Researcher: The target is a DUF2188 domain-containing protein from Bacillaceae, possibly just one domain: MYVIARKINGKTEILKDTTSPSSKIFSDRSNAETFAKKLNVHTHSSKEWHVMETSSKQLKSIRS

The starting nanobody is: EVQVVESGGGLVQPGGSLRLSCAASGFTASMKLLSIGWYRQAPGNQHERVAIIIHGFPPEYPDSVKGRFTISRDNAKNTGYLQMNSLKSEDTAVYYCATLVLISPTDPDPYWGQGTQVTVSS

Folding the sequences together gives this model.
């Protein structure tokens, strides 16, 4: 599974779901890549969002 | 269809304040507003982001406006605001509201307003 992430001040931030307190999860890497590209165009930021492959165990260990 | 309309621009003296509004409408029940950003463009320049708020994160500002500009949003109204204080002549530009709308859980689309002119001059 995939999430959209960025690094800010040495910390990993993971894009949140708009309908819940949880992280936004993608099953398809291509959909995640397209989403991240559109988000980066919108944010116009040097702190770029990127696709990160992860698992349920890894996701629980990552602090937002 | 989603429409974005800015308002609140005008002419002010240096040191003055303006509050811009960004009204987004035309949402279906499945659409969600992921992000609102404010951008500006002066003649001959590229767009500069001056504020952005992404769902679940605090607002972000470039150093050029940090401490002077404040972005906020009213999710119930799908409306964003930009409070601009301590305005300077270099803030003169057309200000655009840009939204990123989830038209489905995995598919966002951008929507831009027409822009509102802000002129800071003595």
């Amino acid at each position: 599974m995939y999430v959209i992430a960025r690094k800010i001040n040495g910390k990993t931030e993971i894009l949140k779901d708009t309908t819940s307190p949880s992280s936004k999860i993608f099953s398809d890497r291509s959909n995640a890549e397209t989403f991240a590209k559109k988000l980066n165009v919108h944010t116009h930021s040097s702190k770029e969002w990127h696709v990160m492959e992860t698992s349920s165990k890894q996701l629980k260990s990552i602090r937002s | 269809e989603v429409q974005v309309v800015e308002s609140g621009g005008g002419l002010v003296q240096p040191g003055g304040s303006l509050r811009l509004s960004c009204a987004a409408s035309g949402f279906t029940a499945s659409m969600k507003l992921l992000s609102i950003g404010w951008y500006r463009q002066a003649p001959g320049n590229q767009h500069e982001r001056v504020a952005i708020i992404i769902h679940g994160f605090p607002p972000e500002y470039p150093d050029s406006v940090k401490g002077r500009f404040t972005i906020s949003r009213d999710n119930a109204k799908n409306t964003g605001y930009l409070q601009m204080n301590s305005l300077k002549s270099e803030d003169t530009a057309v200000y655009y509201c840009a939204t990123l709308v989830l038209i489905s859980p995995t598919d966002p689309d951008p929507y831009w307003g027409q822009g509102t002119q802000v002129t800071v001059s003595s």

What does the site look like?

Modeller: It combines a target helix bearing Phe35, Lys38, Leu39 and His42 with strand and loop residues, including Glu13 through Thr19 and Trp49. Numbering is sequential along each chain, not an antibody scheme. All structures here are computed, so every effect on binding is a prediction rather than a measurement.

Researcher: Call the best design so far the parent. What happens on changing its isoleucine 54 to tyrosine and leucine 100 to phenylalanine?

Modeller: The modelled interaction gets much weaker. Ile54 in CDR2 rests against target Thr43 and Trp49, and Leu100 in CDR3 against target Leu39 and His42. The rings may crowd these spots, but the candidate has no reliable placement to check.

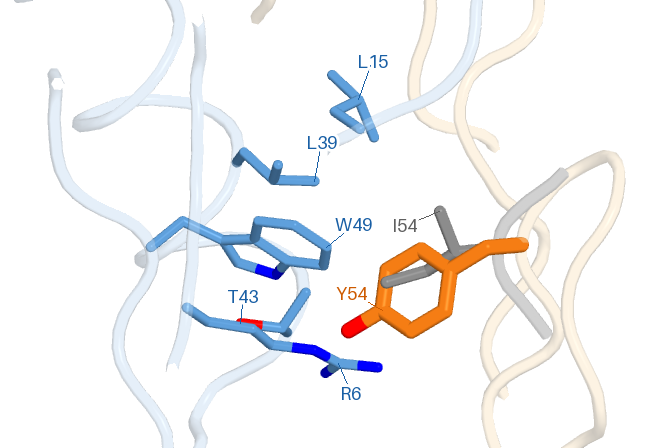
Isoleucine 54 to tyrosine is overlaid on the parent's pose, old side chain gray, new orange, and target residues including Thr43 and Trp49 blue. Each close-up shows one of several predicted models, with close polar atoms joined by dashes; a bond that most other predictions lack is treated as absent in the text.

Researcher: And histidine 55 to glutamine with leucine 100 to tyrosine?

Modeller: That is predicted to be severely damaging. His55 in CDR2 hydrogen-bonds to the target's Asp17 backbone and touches its Thr18. The new contacts are uncertain, and either change could be responsible.

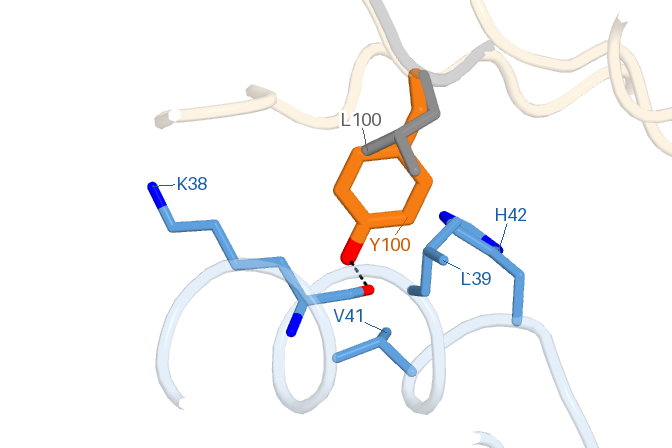
Leucine 100 to tyrosine, with target Leu39 and His42.

Researcher: What about serine 35 to leucine with phenylalanine 57 to threonine?

Modeller: The modelled interaction weakens. Ser35 in CDR1 hydrogen-bonds to target His42, while Phe57 in CDR2 lies across target Glu13, Leu15, Lys16 and Trp49. No dependable pose emerges, but losing either the hydroxyl or the broad ring could matter.

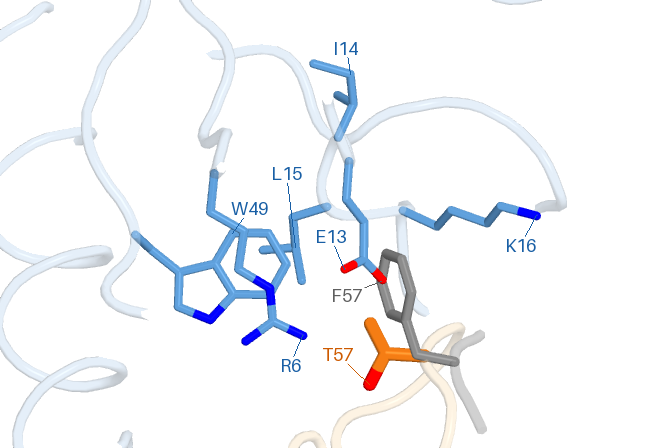
Phenylalanine 57 to threonine, with target Leu15, Lys16 and Trp49.

Researcher: Proline 108 to alanine, in CDR3?

Modeller: It is predicted to be advantageous, and this candidate becomes the parent. Alanine gives up packing against target Lys38 but keeps the backbone hydrogen bond to it, and still touches target Phe35. The contacts don't explain the gain; perhaps the loop settles better without proline's ring.

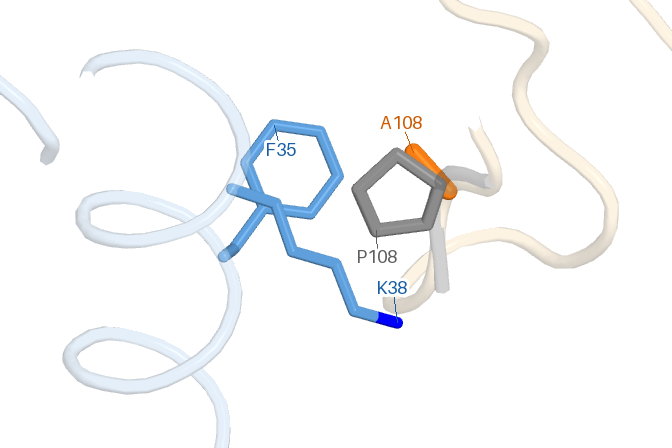
Proline 108 to alanine, with target Phe35 and Lys38.

Researcher: How does serine 35 to leucine fare alone?

Modeller: The modelled interaction gets weaker. Leucine still touches target His42 but cannot hydrogen-bond through its side chain. In the binder's framework, Tyr39 trades its bond to the His42 backbone for one to the side chain, and Arg49 loses its bond to the target's Thr43 backbone. That polar rearrangement may be costly in this parent.

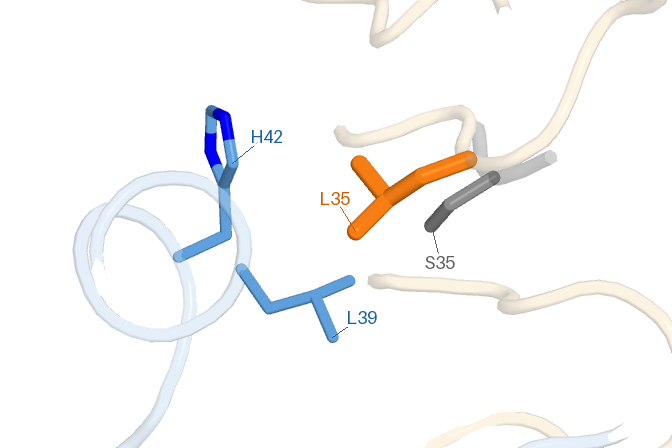
Serine 35 to leucine, with target Leu39 and His42.

Researcher: And histidine 55 to leucine?

Modeller: This is predicted to be very damaging, leaving no trustworthy pose. Leucine cannot reproduce histidine's hydrogen bond to the target's Asp17 backbone, which suggests that bond helps anchor CDR2.

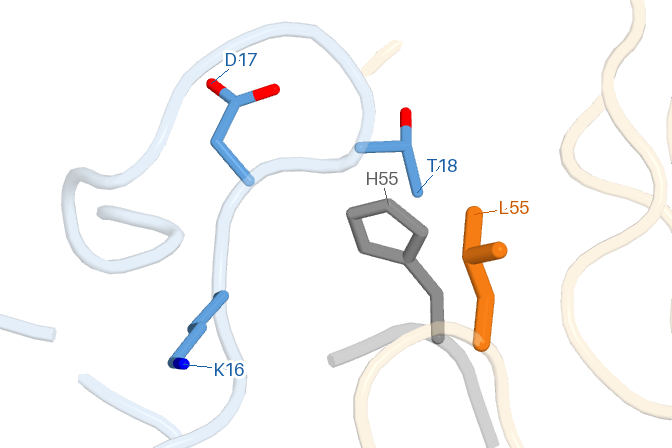
Histidine 55 to leucine, with target Asp17 and Thr18.

Researcher: Phenylalanine 57 to glycine, together with alanine 108 to valine?

Modeller: The modelled interaction becomes far weaker. Glycine removes the ring covering target Leu15 and Trp49, and valine adds branching where alanine meets target Phe35. With the placement unresolved, both remain suspects.

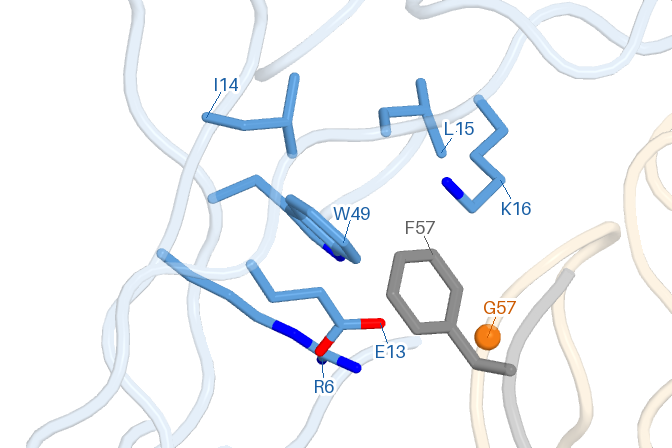
Phenylalanine 57 to glycine, with target Leu15, Lys16 and Trp49.

Researcher: What of isoleucine 36 to asparagine and aspartate 107 to threonine?

Modeller: Together they are predicted to be highly damaging, with no clear binding arrangement. Threonine cannot keep Asp107's salt bridge to target Lys38. Ile36 only grazes target His42, but might support the nanobody's fold in a way polar asparagine cannot.

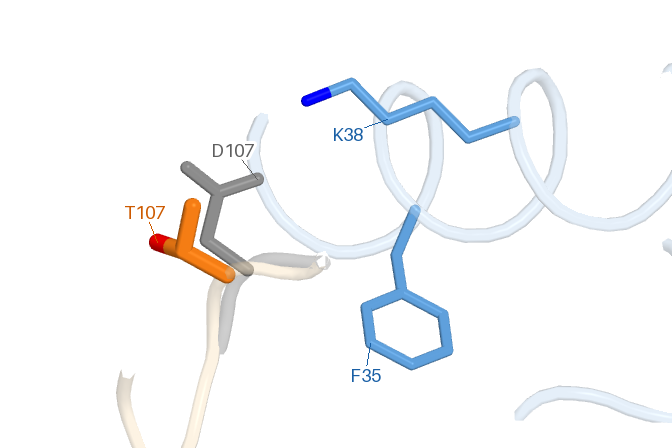
Aspartate 107 to threonine, with target Phe35 and Lys38.

Researcher: Histidine 55 to arginine, plus aspartate 107 to phenylalanine?

Modeller: The modelled interaction weakens sharply. The changes replace the partners of target Asp17 and Lys38, and the new contacts cannot be assigned. Arginine may be too long for histidine's backbone bond, while phenylalanine lacks aspartate's charge.

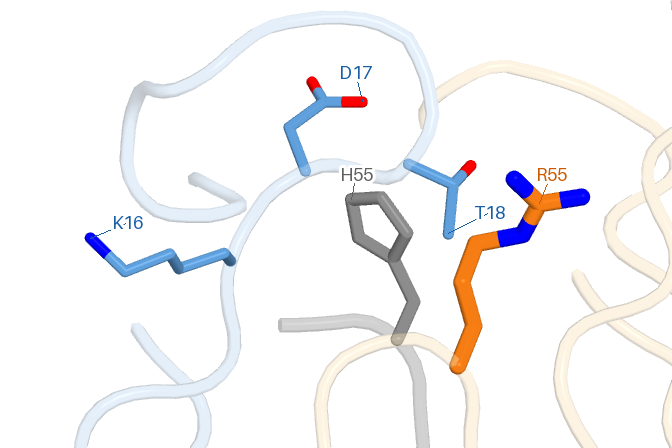
Histidine 55 to arginine, with target Lys16, Asp17 and Thr18.

Researcher: And lysine 32 to tyrosine with histidine 55 to asparagine?

Modeller: The pair is predicted to be severely damaging. In CDR1, Tyr32 touches target Thr18 and Thr19, where lysine meets only Thr19. Asn55, however, just brushes Thr18 and loses the bond to the target's Asp17 backbone. Although polar, it may be too short.

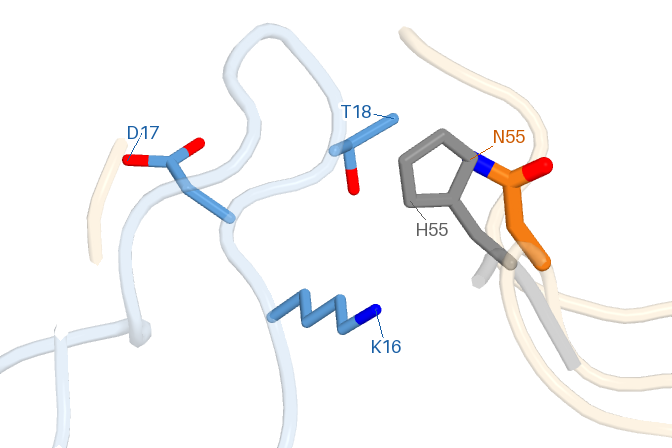
Histidine 55 to asparagine, with target Asp17 and Thr18.

Researcher: What about isoleucine 52 to leucine, proline 105 to lysine and threonine 106 to valine?

Modeller: The modelled interaction gets weaker. All three keep their contacts, with Leu52 adding target Ser45 and Val106 adding target Asn31. The framework gains hydrogen bonds too, but binder Ser35 loses its hold on target His42, which may outweigh the additions.

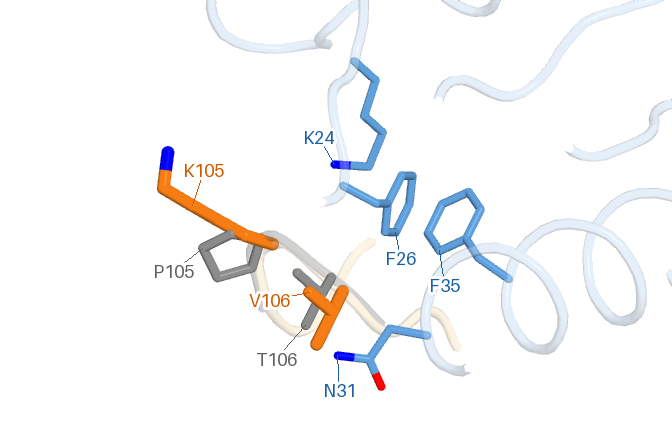
Threonine 106 to valine and proline 105 to lysine, with target Lys24, Phe26 and Asn31.

Researcher: Leucine 33 to isoleucine with proline 110 to aspartate?

Modeller: The modelled interaction gets stronger, and both changes carry forward. Unlike proline, which has no stable target contact, Asp110 in CDR3 touches and hydrogen-bonds to target His42. Binder Leu34 also gains target Leu15. A carboxylate accepting histidine's hydrogen bond is a plausible cause, though position 33, away from the interface before and after, could contribute indirectly.

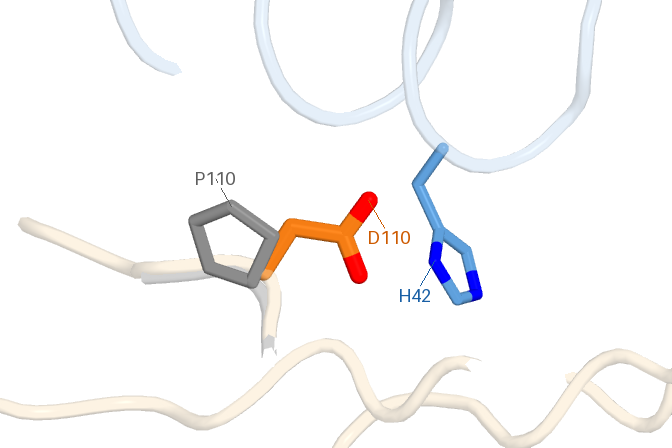
Proline 110 to aspartate, with target His42.

Researcher: Proline 105 to serine and alanine 108 to aspartate?

Modeller: They are predicted to be very damaging, and the pose becomes uncertain. In the parent, these positions bond through their backbones to target Lys24 and Lys38. Serine may loosen the loop, or aspartate's charge may sit poorly against target Phe35.

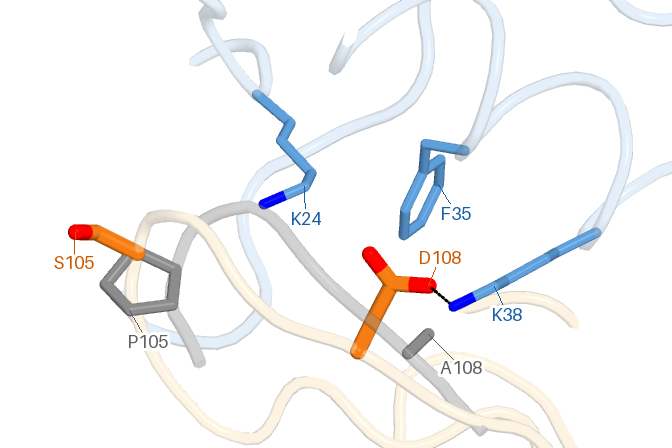
Alanine 108 to aspartate and proline 105 to serine, with target Lys24, Phe35 and Lys38.

Researcher: How about leucine 34 to isoleucine with phenylalanine 57 to arginine?

Modeller: The modelled interaction gets far weaker, with no convincing placement. Leu34 spans target Leu15 and Phe35, and Phe57 also covers Leu15. Altered branching or an added charge could disrupt this largely hydrophobic patch.

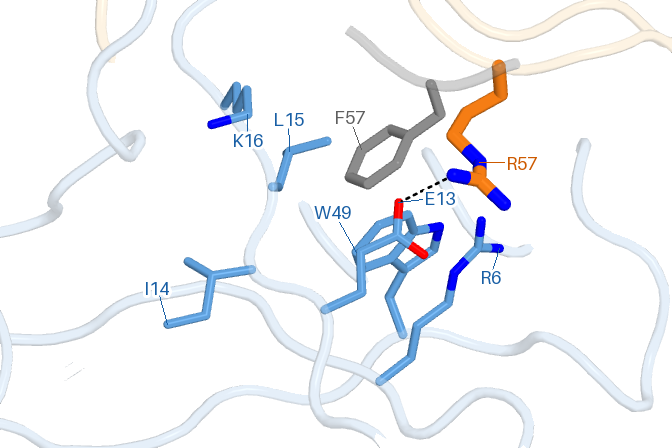
Phenylalanine 57 to arginine, with target Glu13, Leu15 and Trp49.

Researcher: Serine 35 to arginine, isoleucine 54 to leucine and leucine 100 to phenylalanine?

Modeller: This combination is predicted to be damaging. Arg35 bonds to target Thr43 and the Leu39 backbone, Leu54 adds target Leu15, and Phe100 reaches target Phe35 and Lys38. Yet binder positions 35 and 100 both leave target His42, and framework Tyr39 and Arg49 lose their bonds to the target backbone. The new contacts apparently fail to compensate.

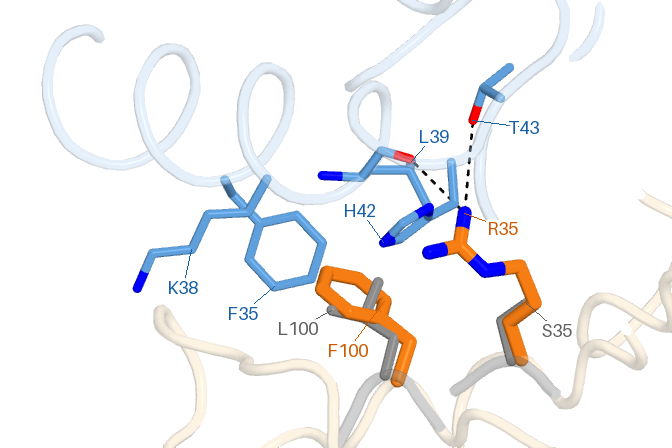
Leucine 100 to phenylalanine and serine 35 to arginine, with target Phe35, Leu39 and His42.

Researcher: And aspartate 107 to leucine?

Modeller: It is predicted to be tolerated, with essentially no change, so the parent stays. Leucine only skims target Phe35, and target Lys38 loses both this salt bridge and its bond to the binder's Ala108 backbone. Binder Asp109, also paired with Lys38, may cushion the loss.

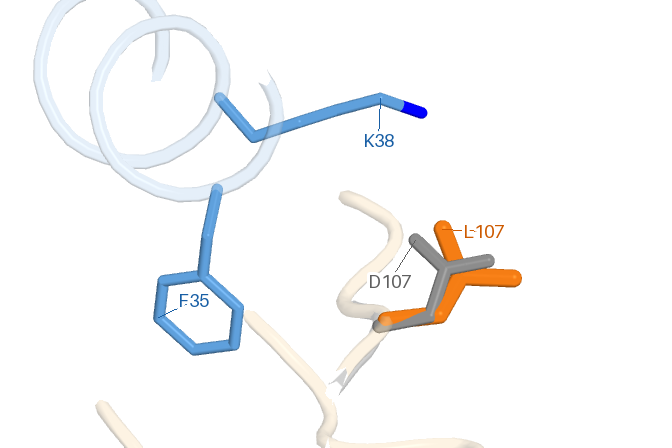
Aspartate 107 to leucine, with target Phe35 and Lys38.

Researcher: What about lysine 32 to serine, serine 35 to leucine and leucine 102 to valine?

Modeller: The modelled interaction strengthens, making this candidate the parent. Ser32 hydrogen-bonds to target Thr18, which lysine hardly reaches, while the shorter Val102 eases away from target Thr18 and Phe35. Leu35 brings the same hydrogen-bond losses as before. The Ser32 bond may offset them, or binder Asp110 may now satisfy target His42, but no single change can be credited.

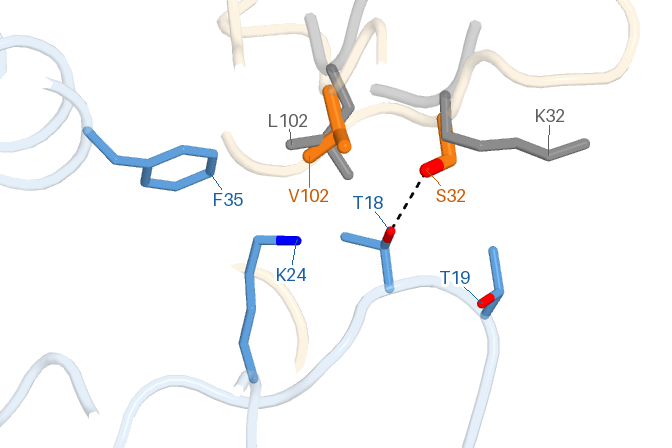
Leucine 102 to valine and lysine 32 to serine, with target Thr18 and Phe35.

Researcher: Leucine 35 to isoleucine?

Modeller: That is predicted to be damaging. Isoleucine keeps leucine's contact with target His42 and adds target Leu39, so the contacts offer no explanation. Branching nearer the backbone may fit less comfortably.

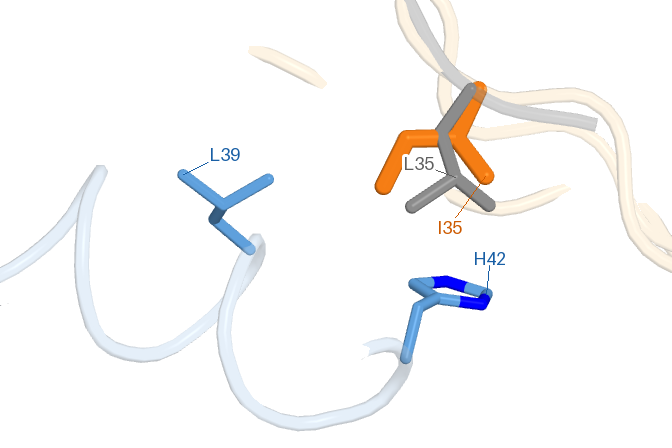
Leucine 35 to isoleucine, with target Leu39 and His42.

Researcher: Which design comes out best overall?

Modeller: The one carrying Ser32, Ile33, Leu35, Val102, Ala108 and Asp110. Its modelled interaction is far stronger than the starting nanobody's, and its interface is confidently predicted: EVQVVESGGGLVQPGGSLRLSCAASGFTASMSILLIGWYRQAPGNQHERVAIIIHGFPPEYPDSVKGRFTISRDNAKNTGYLQMNSLKSEDTAVYYCATLVVISPTDADDYWGQGTQVTVSS

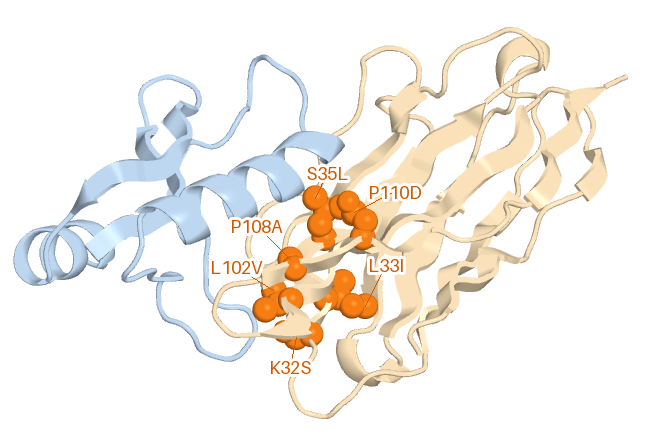
The final complex shows the target in pale blue, the binder in pale orange and side chains differing from the start as orange spheres.

Researcher: What does this target want from a binder?

Modeller: In CDR2, the predictions favor His55 against the target's Asp17 backbone and aromatic Phe57 over its Leu15 and Trp49. Every candidate replacing either fares worse, though only His55 is changed alone.

Along the target helix, they favor aliphatic binder Leu34 and Leu100, a small Ala108 against target Phe35, and hydrogen-bond partners for target His42, here Tyr39 and Asp110. Binder Asp107 and Asp109 pair with target Lys38, although leucine can stand in at 107. A small polar Ser32 facing target Thr18 is favored in combination with Leu35 and Val102.

The predictions discourage isoleucine at binder position 35, and leucine there without the accompanying changes. More tentatively, since these appear only alongside other changes, they discourage aromatic rings at 100 and valine or aspartate at 108.